Fitting a nanobody to a helix-turn-helix protein

The binder covers a mostly helical surface of a helix-turn-helix domain protein from Mucisphaera calidilacus, where nonpolar side chains lie among charged and polar ones and loops border the helices. All binding outcomes here are predictions, drawn from computed models of the two proteins together.

Target: MSLAQWASGVTMSAADGRERFPVPRQIVTELDLNEFLAVAEDLTTRRHLNANLRRYLSTISILIVEYQQREGYLSKHTATGVEALKLLKQSNHLTQQDLAEILQTSRSNVGRILTQKGRITADHARRLADHFQLRADLFLE

Starting nanobody: DVQLQESGGGLVQAGGSLRLSCAASGSISGFFLVGWWRQAPGKEREFVARIILRTRKALADSVKGRFTISIDSAENTLALQMNRLKPEDTAVYYCFAVEYDLYWGQGTQVTVSS

Here is the predicted structure of the unmutated complex.
Amino acid sequence: MSLAQWASGVTMSAADGRERFPVPRQIVTELDLNEFLAVAEDLTTRRHLNANLRRYLSTISILIVEYQQREGYLSKHTATGVEALKLLKQSNHLTQQDLAEILQTSRSNVGRILTQKGRITADHARRLADHFQLRADLFLE
Amino acid sequence: DVQLQESGGGLVQAGGSLRLSCAASGSISGFFLVGWWRQAPGKEREFVARIILRTRKALADSVKGRFTISIDSAENTLALQMNRLKPEDTAVYYCFAVEYDLYWGQGTQVTVSS
């Protein structure tokens, strides 16, 4: 049983009573990110934050920044979606067959994509994003 | 020790335009959430616009279609382009940013005369 299956929220004291917020956790998926971004947006649109909410905001902000730095590294070190794919293939020790399974295409089509004789489609980008827990637009040109 | 500095405020006639800028002591692109709030005399602060992760934009309903928020990469600033200004837009405009904490600028006055 994972921590995510145990956590449904945490009650925090707020200026106008008790409120429930997500338990802080490492941001791994886009769904995780969107959950904590929504909370950060809410807290930053309030006129006042008490000390408990300010500490909570600081905690989730660290998690958001860490996730952003991971994605920023890929964006900074790759100029194209194919370069991002090559970096991920190399760093994860994946074969062309592994990528073919991820993209649900043939190994030969993966070879065409990697040599820029084929394109990364929107469906390919979505599958890569799901697999690597990254944004799909990192792979699109 | 993040410092935010607004500029571009002033007096303008109704229907006119102004562009506000906000510079950070570091890089404005380093904040995952940046935006603008405003406070009219005798009123509470209200949200105007924000950008999350450099691309996810939102604007208050009262300014949609008139205001545009952006990051100016060349100047490394957060910008608020305000068009078709109304007297109701008269307020002090505050830049805000979030990294590990919430930071506010000191504000810049926008006055829209009829």
């Amino acid at each position: 049983m994972s921590l995510a299956q145990w956590a449904s929220g945490v009650t925090m004291s707020a200026a106008d009573g008790r409120e429930r917020f997500p338990v802080p956790r490492q941001i791994v998926t886009e769904l995780d990110l969107n959950e904590f971004l929504a909370v950060a947006e809410d807290l930053t649109t309030r006129r006042h934050l008490n000390a408990n909410l300010r500490r909570y905001l600081s905690t989730i902000s660290i998690l958001i920044v860490e996730y952003q730095q991971r994605e920023g590294y890929l964006s900074k070190h790759t100029a194209t979606g194919v370069e991002a794919l090559k970096l991920l293939k190399q760093s994860n020790h994946l074969t062309q067959q592994d990528l073919a399974e991820i993209l649900q295409t043939s190994r030969s089509n993966v070879g065409r994509i990697l040599t820029q004789k084929g394109r990364i489609t929107a469906d390919h980008a979505r599958r890569l994003a799901d697999h690597f827990q990254l944004r799909a637009d990192l792979f699109l040109e | 020790d993040v410092q935010l500095q607004e500029s571009g405020g002033g007096l303008v006639q109704a229907g006119g335009s102004l562009r506000l800028s906000c510079a950070a002591s570091g890089s404005i692109s380093g904040f995952f959430l940046v935006g603008w709030w405003r406070q009219a005399p005798g009123k509470e602060r209200e949200f105007v616009a924000r950008i999350i992760l450099r691309t996810r934009k939102a604007l208050a309903d009262s300014v949609k279609g008139r205001f545009t928020i952006s990051i100016d990469s060349a100047e490394n600033t957060l910008a608020l382009q305000m068009n078709r200004l109304k007297p109701e837009d008269t307020a002090v405009y505050y830049c805000f940013a979030v990294e590990y904490d919430l930071y506010w600028g000191q504000g810049t006055q926008v006055t829209v005369s009829s």

Residues are numbered sequentially along each chain, without an antibody numbering scheme. Each mutant is made from the best design so far and compared with it.

What happens when the starting nanobody takes F32R, R50K and L102Y? The mutant is a poorer predicted binder and is dropped. In CDR1, F32 lies against target A40, S61 and I64, while R50 in CDR2 forms a salt bridge with target E41, and L102 in CDR3 grazes target R54. The mutant cannot be placed reliably, but a charge on that largely nonpolar patch is a plausible cost.

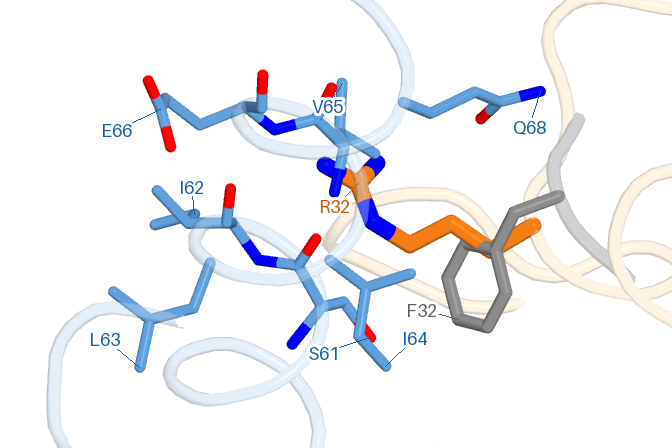
F32R, overlaid on the earlier pose near target S61, I64 and V65, with the old side chain gray, the new one orange and target residues blue. Only one of the repeated predictions is pictured each time, with dashes for its possible hydrogen bonds; the discussion ignores those that don't recur across predictions.

How does E99H in CDR3 fare? It is computed to be strongly favorable and becomes the best design so far. The glutamate only brushes target S61 and V65, whereas histidine rests against V65. The pose shifts, and binder L102 gains contact with target L57. A largely neutral ring probably suits the valine better than a carboxylate does.

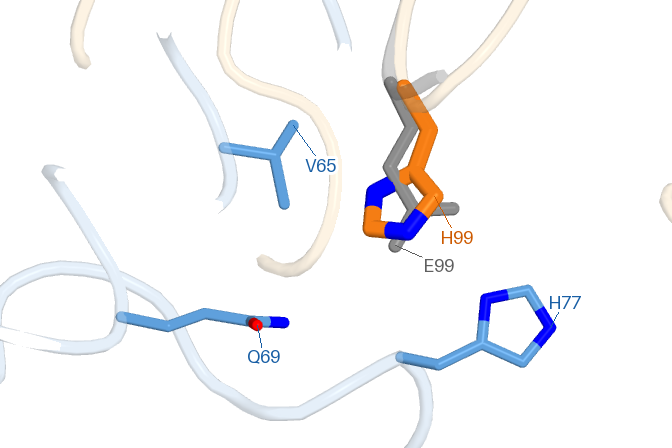
E99H near target V65, Q69 and H77, with the old binder overlaid on the new pose.

What does F96G do at the base of CDR3? It is far inferior by the score, so F96 stays. The ring makes only slight contact with target T44, yet without it no dependable pose emerges. That contact hardly explains the loss; the ring may also support the nanobody's own structure.

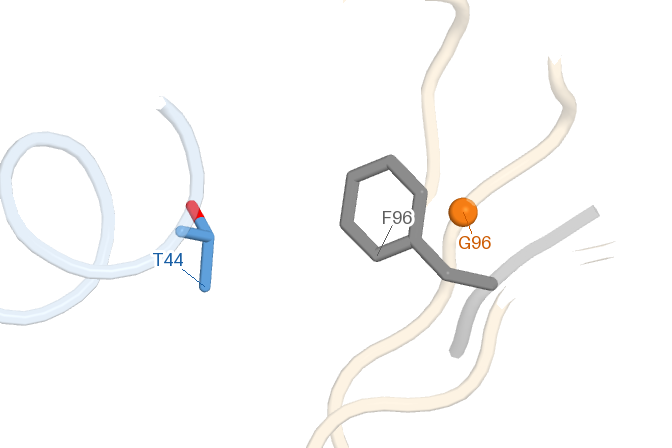
F96G beside target T44.

What about S29R and L33A in CDR1, with I52G in CDR2? This mutant is a much poorer predicted binder and is set aside. S29 only skims target L74, but L33 covers target A40 and T44, and I52 covers L37 and E41. The new pose is uncertain, though trimming two hydrophobic side chains would likely leave gaps along this helix.

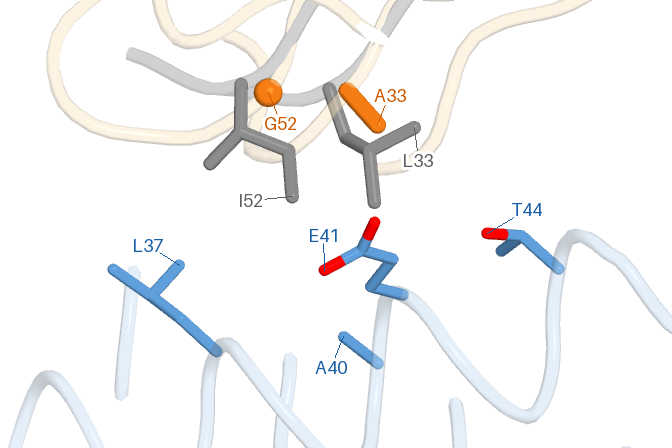
L33A and I52G, overlaid on the earlier pose near target L37, A40, E41 and T44.

How do S29F, G30R and F32W work together in CDR1? The combination is computed to be unfavorable and is not kept. Tryptophan meets the same target residues that F32 now does: L37, A40, S61, I64 and V65. Positions 29 and 30 lose their light touch on the target loop around L74. As the pose shifts, binder L33 leaves target A40 and binder D101 loses its salt bridge to target R54, suggesting that the added bulk unsettles the fit.

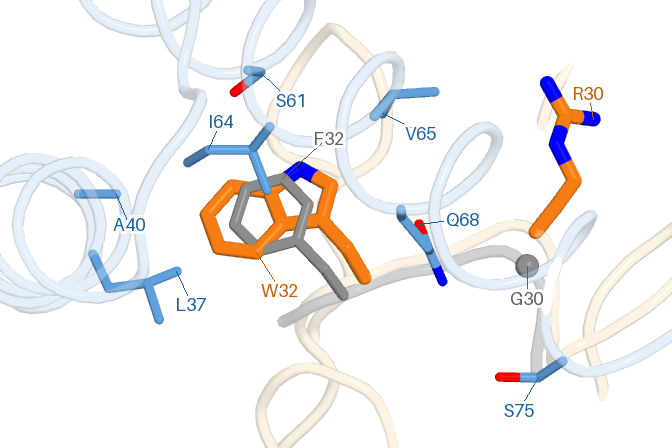
F32W and G30R near target L37, A40, S61, I64, V65 and S75.

What comes of L53H and R56Y in CDR2, with Y100R in CDR3? The mutant is far inferior by the score and is discarded. L53 lies against target L37 and Q68, R56 hydrogen-bonds to target N34, and Y100 covers target I62 and V65 while its backbone bonds to S58. No trustworthy pose results, but both histidine and arginine bring more polar groups to hydrophobic contacts, which may be costly.

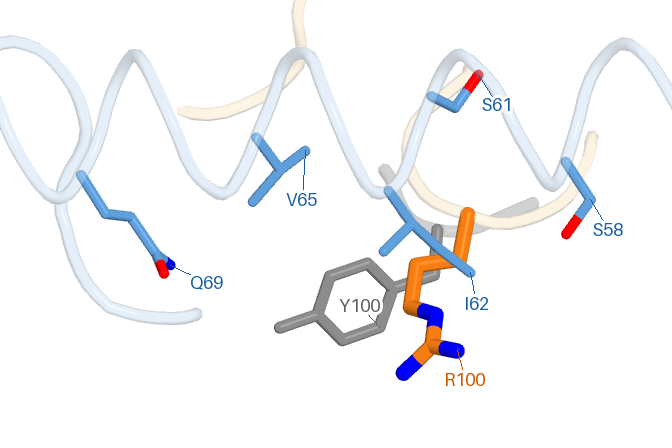
Y100R, overlaid on the earlier pose near target S58, I62 and V65.

And F32M alone? It is computed to be strongly unfavorable, so phenylalanine remains. Methionine keeps target A40, S61, I64 and V65 but misses L37. The pose moves, and binder L33, I52 and L53 each lose a contact, although others form. Hydrophobicity alone seems insufficient here; a flat, rigid ring probably seats the binder better.

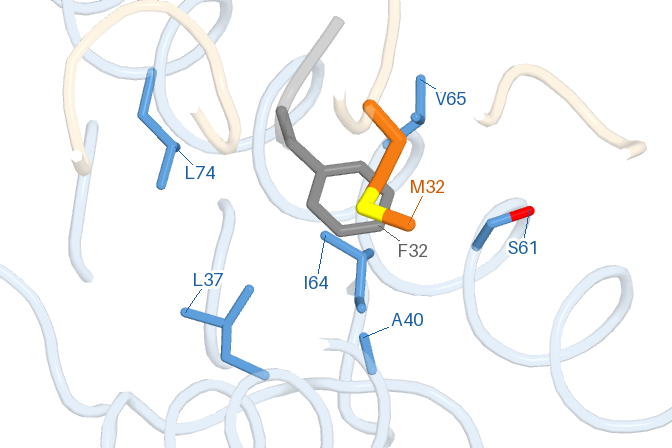
F32M among target L37, A40, S61, I64 and V65.

What do G30S and F32Y in CDR1 do alongside T55D in CDR2? They make a better predicted binder, and all three are carried forward. Tyrosine retains the five contacts of phenylalanine and adds a hydrogen bond to target S61. S30 settles against target S75, while position 55 has no lasting contact before or after. Binder S29 and D101 gain hydrogen bonds to target S75 and S58, respectively, though L102 leaves target L57. The tyrosine hydroxyl is an attractive explanation, but its share cannot be separated.

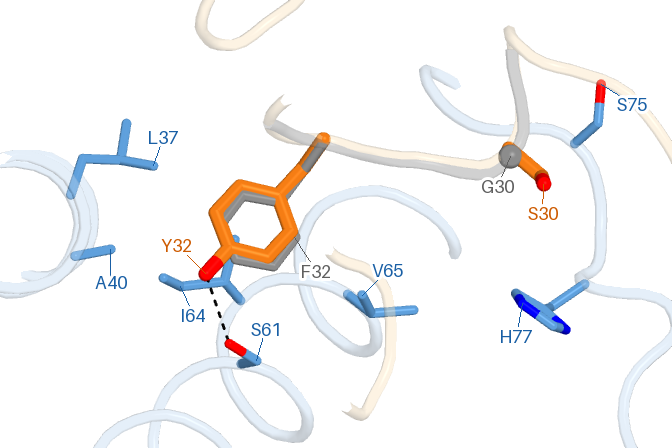
F32Y and G30S near target S61, I64, V65 and S75, with the old binder overlaid on the new pose.

How does CDR2 respond to R50L, K57I and A58K? The mutant is superior by the score and takes over as the best design so far. Leucine gives up the salt bridge from R50 to target E41, but K58 forms one where alanine scarcely reached, and binder R56 adds another. Position 57 stays clear of the target. Binder R54 gains target Y73, while I52 and L53 lose contacts. Target E41 apparently can take its positive partners from more than one position.

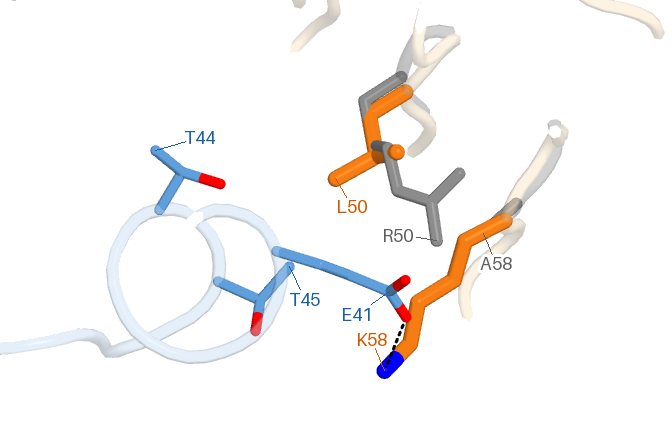
R50L and A58K near target E41, T44 and T45.

What is the effect of R54L in the binder's CDR2? It is computed to be unfavorable, and arginine is retained. Arginine lies against target Y73, whereas leucine finds no stable contact. Binder R56 also loses its salt bridge to target E41, and D101 its bond to target S58, despite gains elsewhere. A long, positive side chain may be better suited to reaching the tyrosine ring.

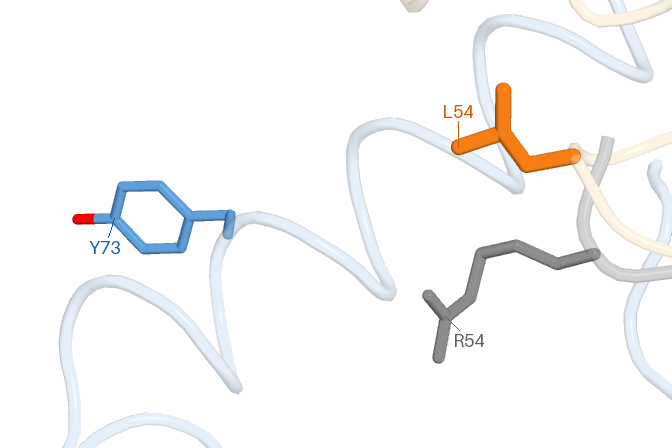
Binder R54L near target Y73.

What if the binder takes Y32R, R54E and F96D? It becomes a much poorer predicted binder, with no reliable pose, and the replacements are dropped. Y32 spans the hydrophobic patch and bonds to target S61, binder R54 meets target Y73, and F96 rests on target T44. Exchanging two rings for charges and reversing a third residue's charge could disturb all three sites.

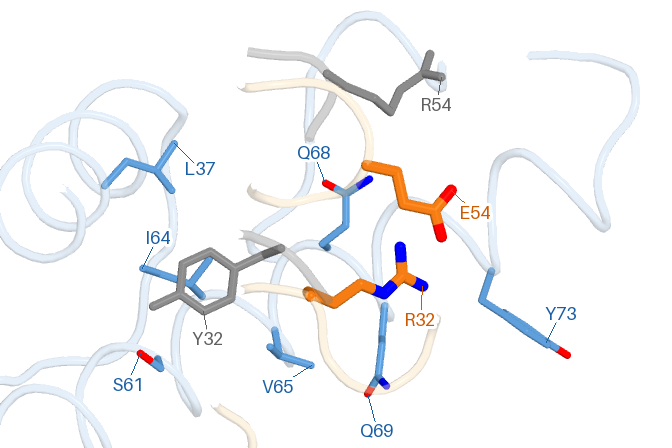
Y32R and R54E near target L37, S61, I64, V65 and Y73.

Where do S29E, L50T and K58Y lead? The mutant is far inferior by the score and goes no further. S29 lightly touches target L74 and S75, and L50 grazes target E41, T44 and T45. Tyrosine cannot reproduce the salt bridge from K58 to E41, a likely cost, though the pose is too uncertain to assign blame.

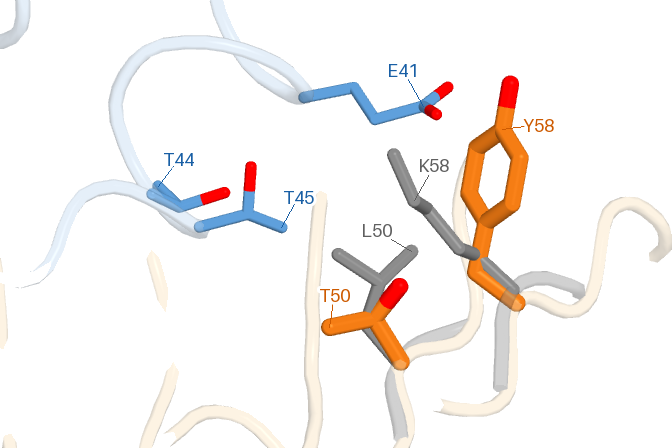
K58Y and L50T, overlaid on the earlier pose near target E41, T44 and T45.

How does the design fare with Y32S, H99S and Y100V? The set is computed to be strongly unfavorable and is not adopted. S32 keeps only target I64, and S99 trades contact with target V65 for a backbone bond to S61. Y100 by now reaches target I62, V65, E83, A84, L87 and L138; valine keeps only I62 and makes a backbone bond to S58. The pose shifts, and the backbone bonds apparently cannot repay the packing lost with three rings.

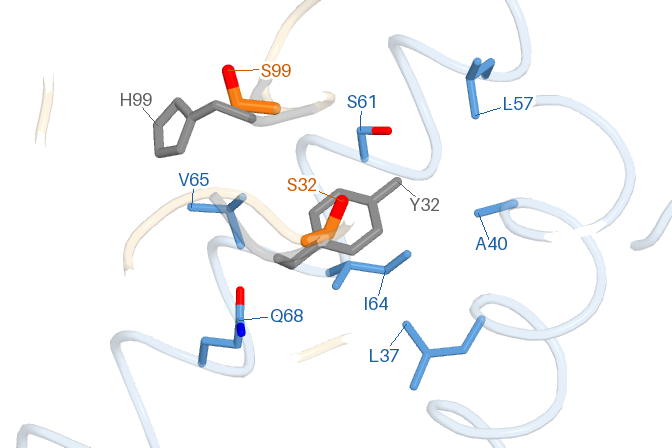
Y32S and H99S near target L37, A40, S61, I64 and V65.

What follows from R54K, K58R and H99R in the binder? The mutant is a poorer predicted binder, so the best design so far stands. K54 keeps target Y73, and R58 keeps the salt bridge to target E41 while adding a hydrogen bond to T45. R99 leaves target V65 for T80 and a salt bridge with E83. Uncovering V65 may matter, but the contacts do not clearly explain the decline.

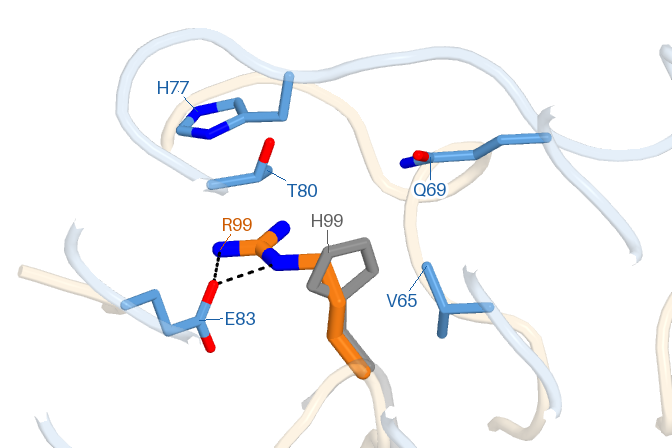
H99R near target V65, T80 and E83.

What about binder R54K with F96N and D101G? The mutant is far inferior by the score and is left behind. Here K54 loses target Y73, and N96 only brushes target T44. Glycine removes D101's salt bridge to target R54, hydrogen bond to S58 and contact with L87. Binder R56 also loses its bridge to target E41. Since lysine can reach Y73 in the previous mutant, the CDR3 replacements are the likelier cause.

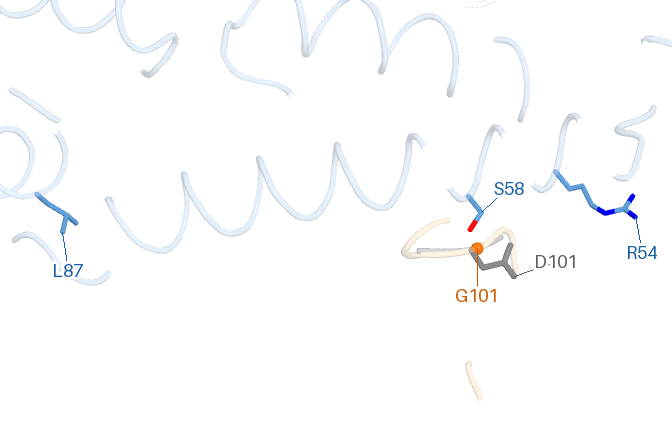
D101G near target R54, S58 and L87.

The best design overall carries G30S, F32Y, R50L, T55D, K57I, A58K and E99H. It is a far better predicted binder than the start, and its interface is modeled with confidence.

Final nanobody: DVQLQESGGGLVQAGGSLRLSCAASGSISSFYLVGWWRQAPGKEREFVALIILRDRIKLADSVKGRFTISIDSAENTLALQMNRLKPEDTAVYYCFAVHYDLYWGQGTQVTVSS

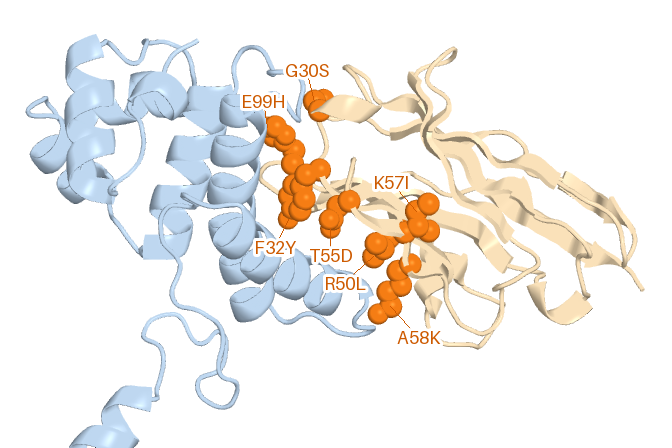
The final complex, with the target pale blue, the binder pale orange and side chains that differ from the start as orange spheres.

So what does this target want from a binder? The predictions favor rings on its hydrophobic patch: tyrosine at binder position 32 over target L37, A40, I64 and V65, with a hydrogen bond to S61, histidine at 99 against V65, and tyrosine at 100 reaching toward L87 and L138. The preferred designs keep hydrophobic L33, I52 and F96 along the target helix bearing L37 and T44, with framework W37, E44 and F47 against target T45 to R47.

Around that core, the models favor positive side chains at binder 56 and 58 for target E41, arginine at binder 54 for target Y73, and aspartate at 101 for target R54, with small serines at 29 and 30. They argue against shrinking the rings, placing charges on the hydrophobic patch, or trading packing for extra polar bonds. Single replacements support the preferences at binder 32, 54, 96 and 99; the rest are inferred from contacts and combined changes.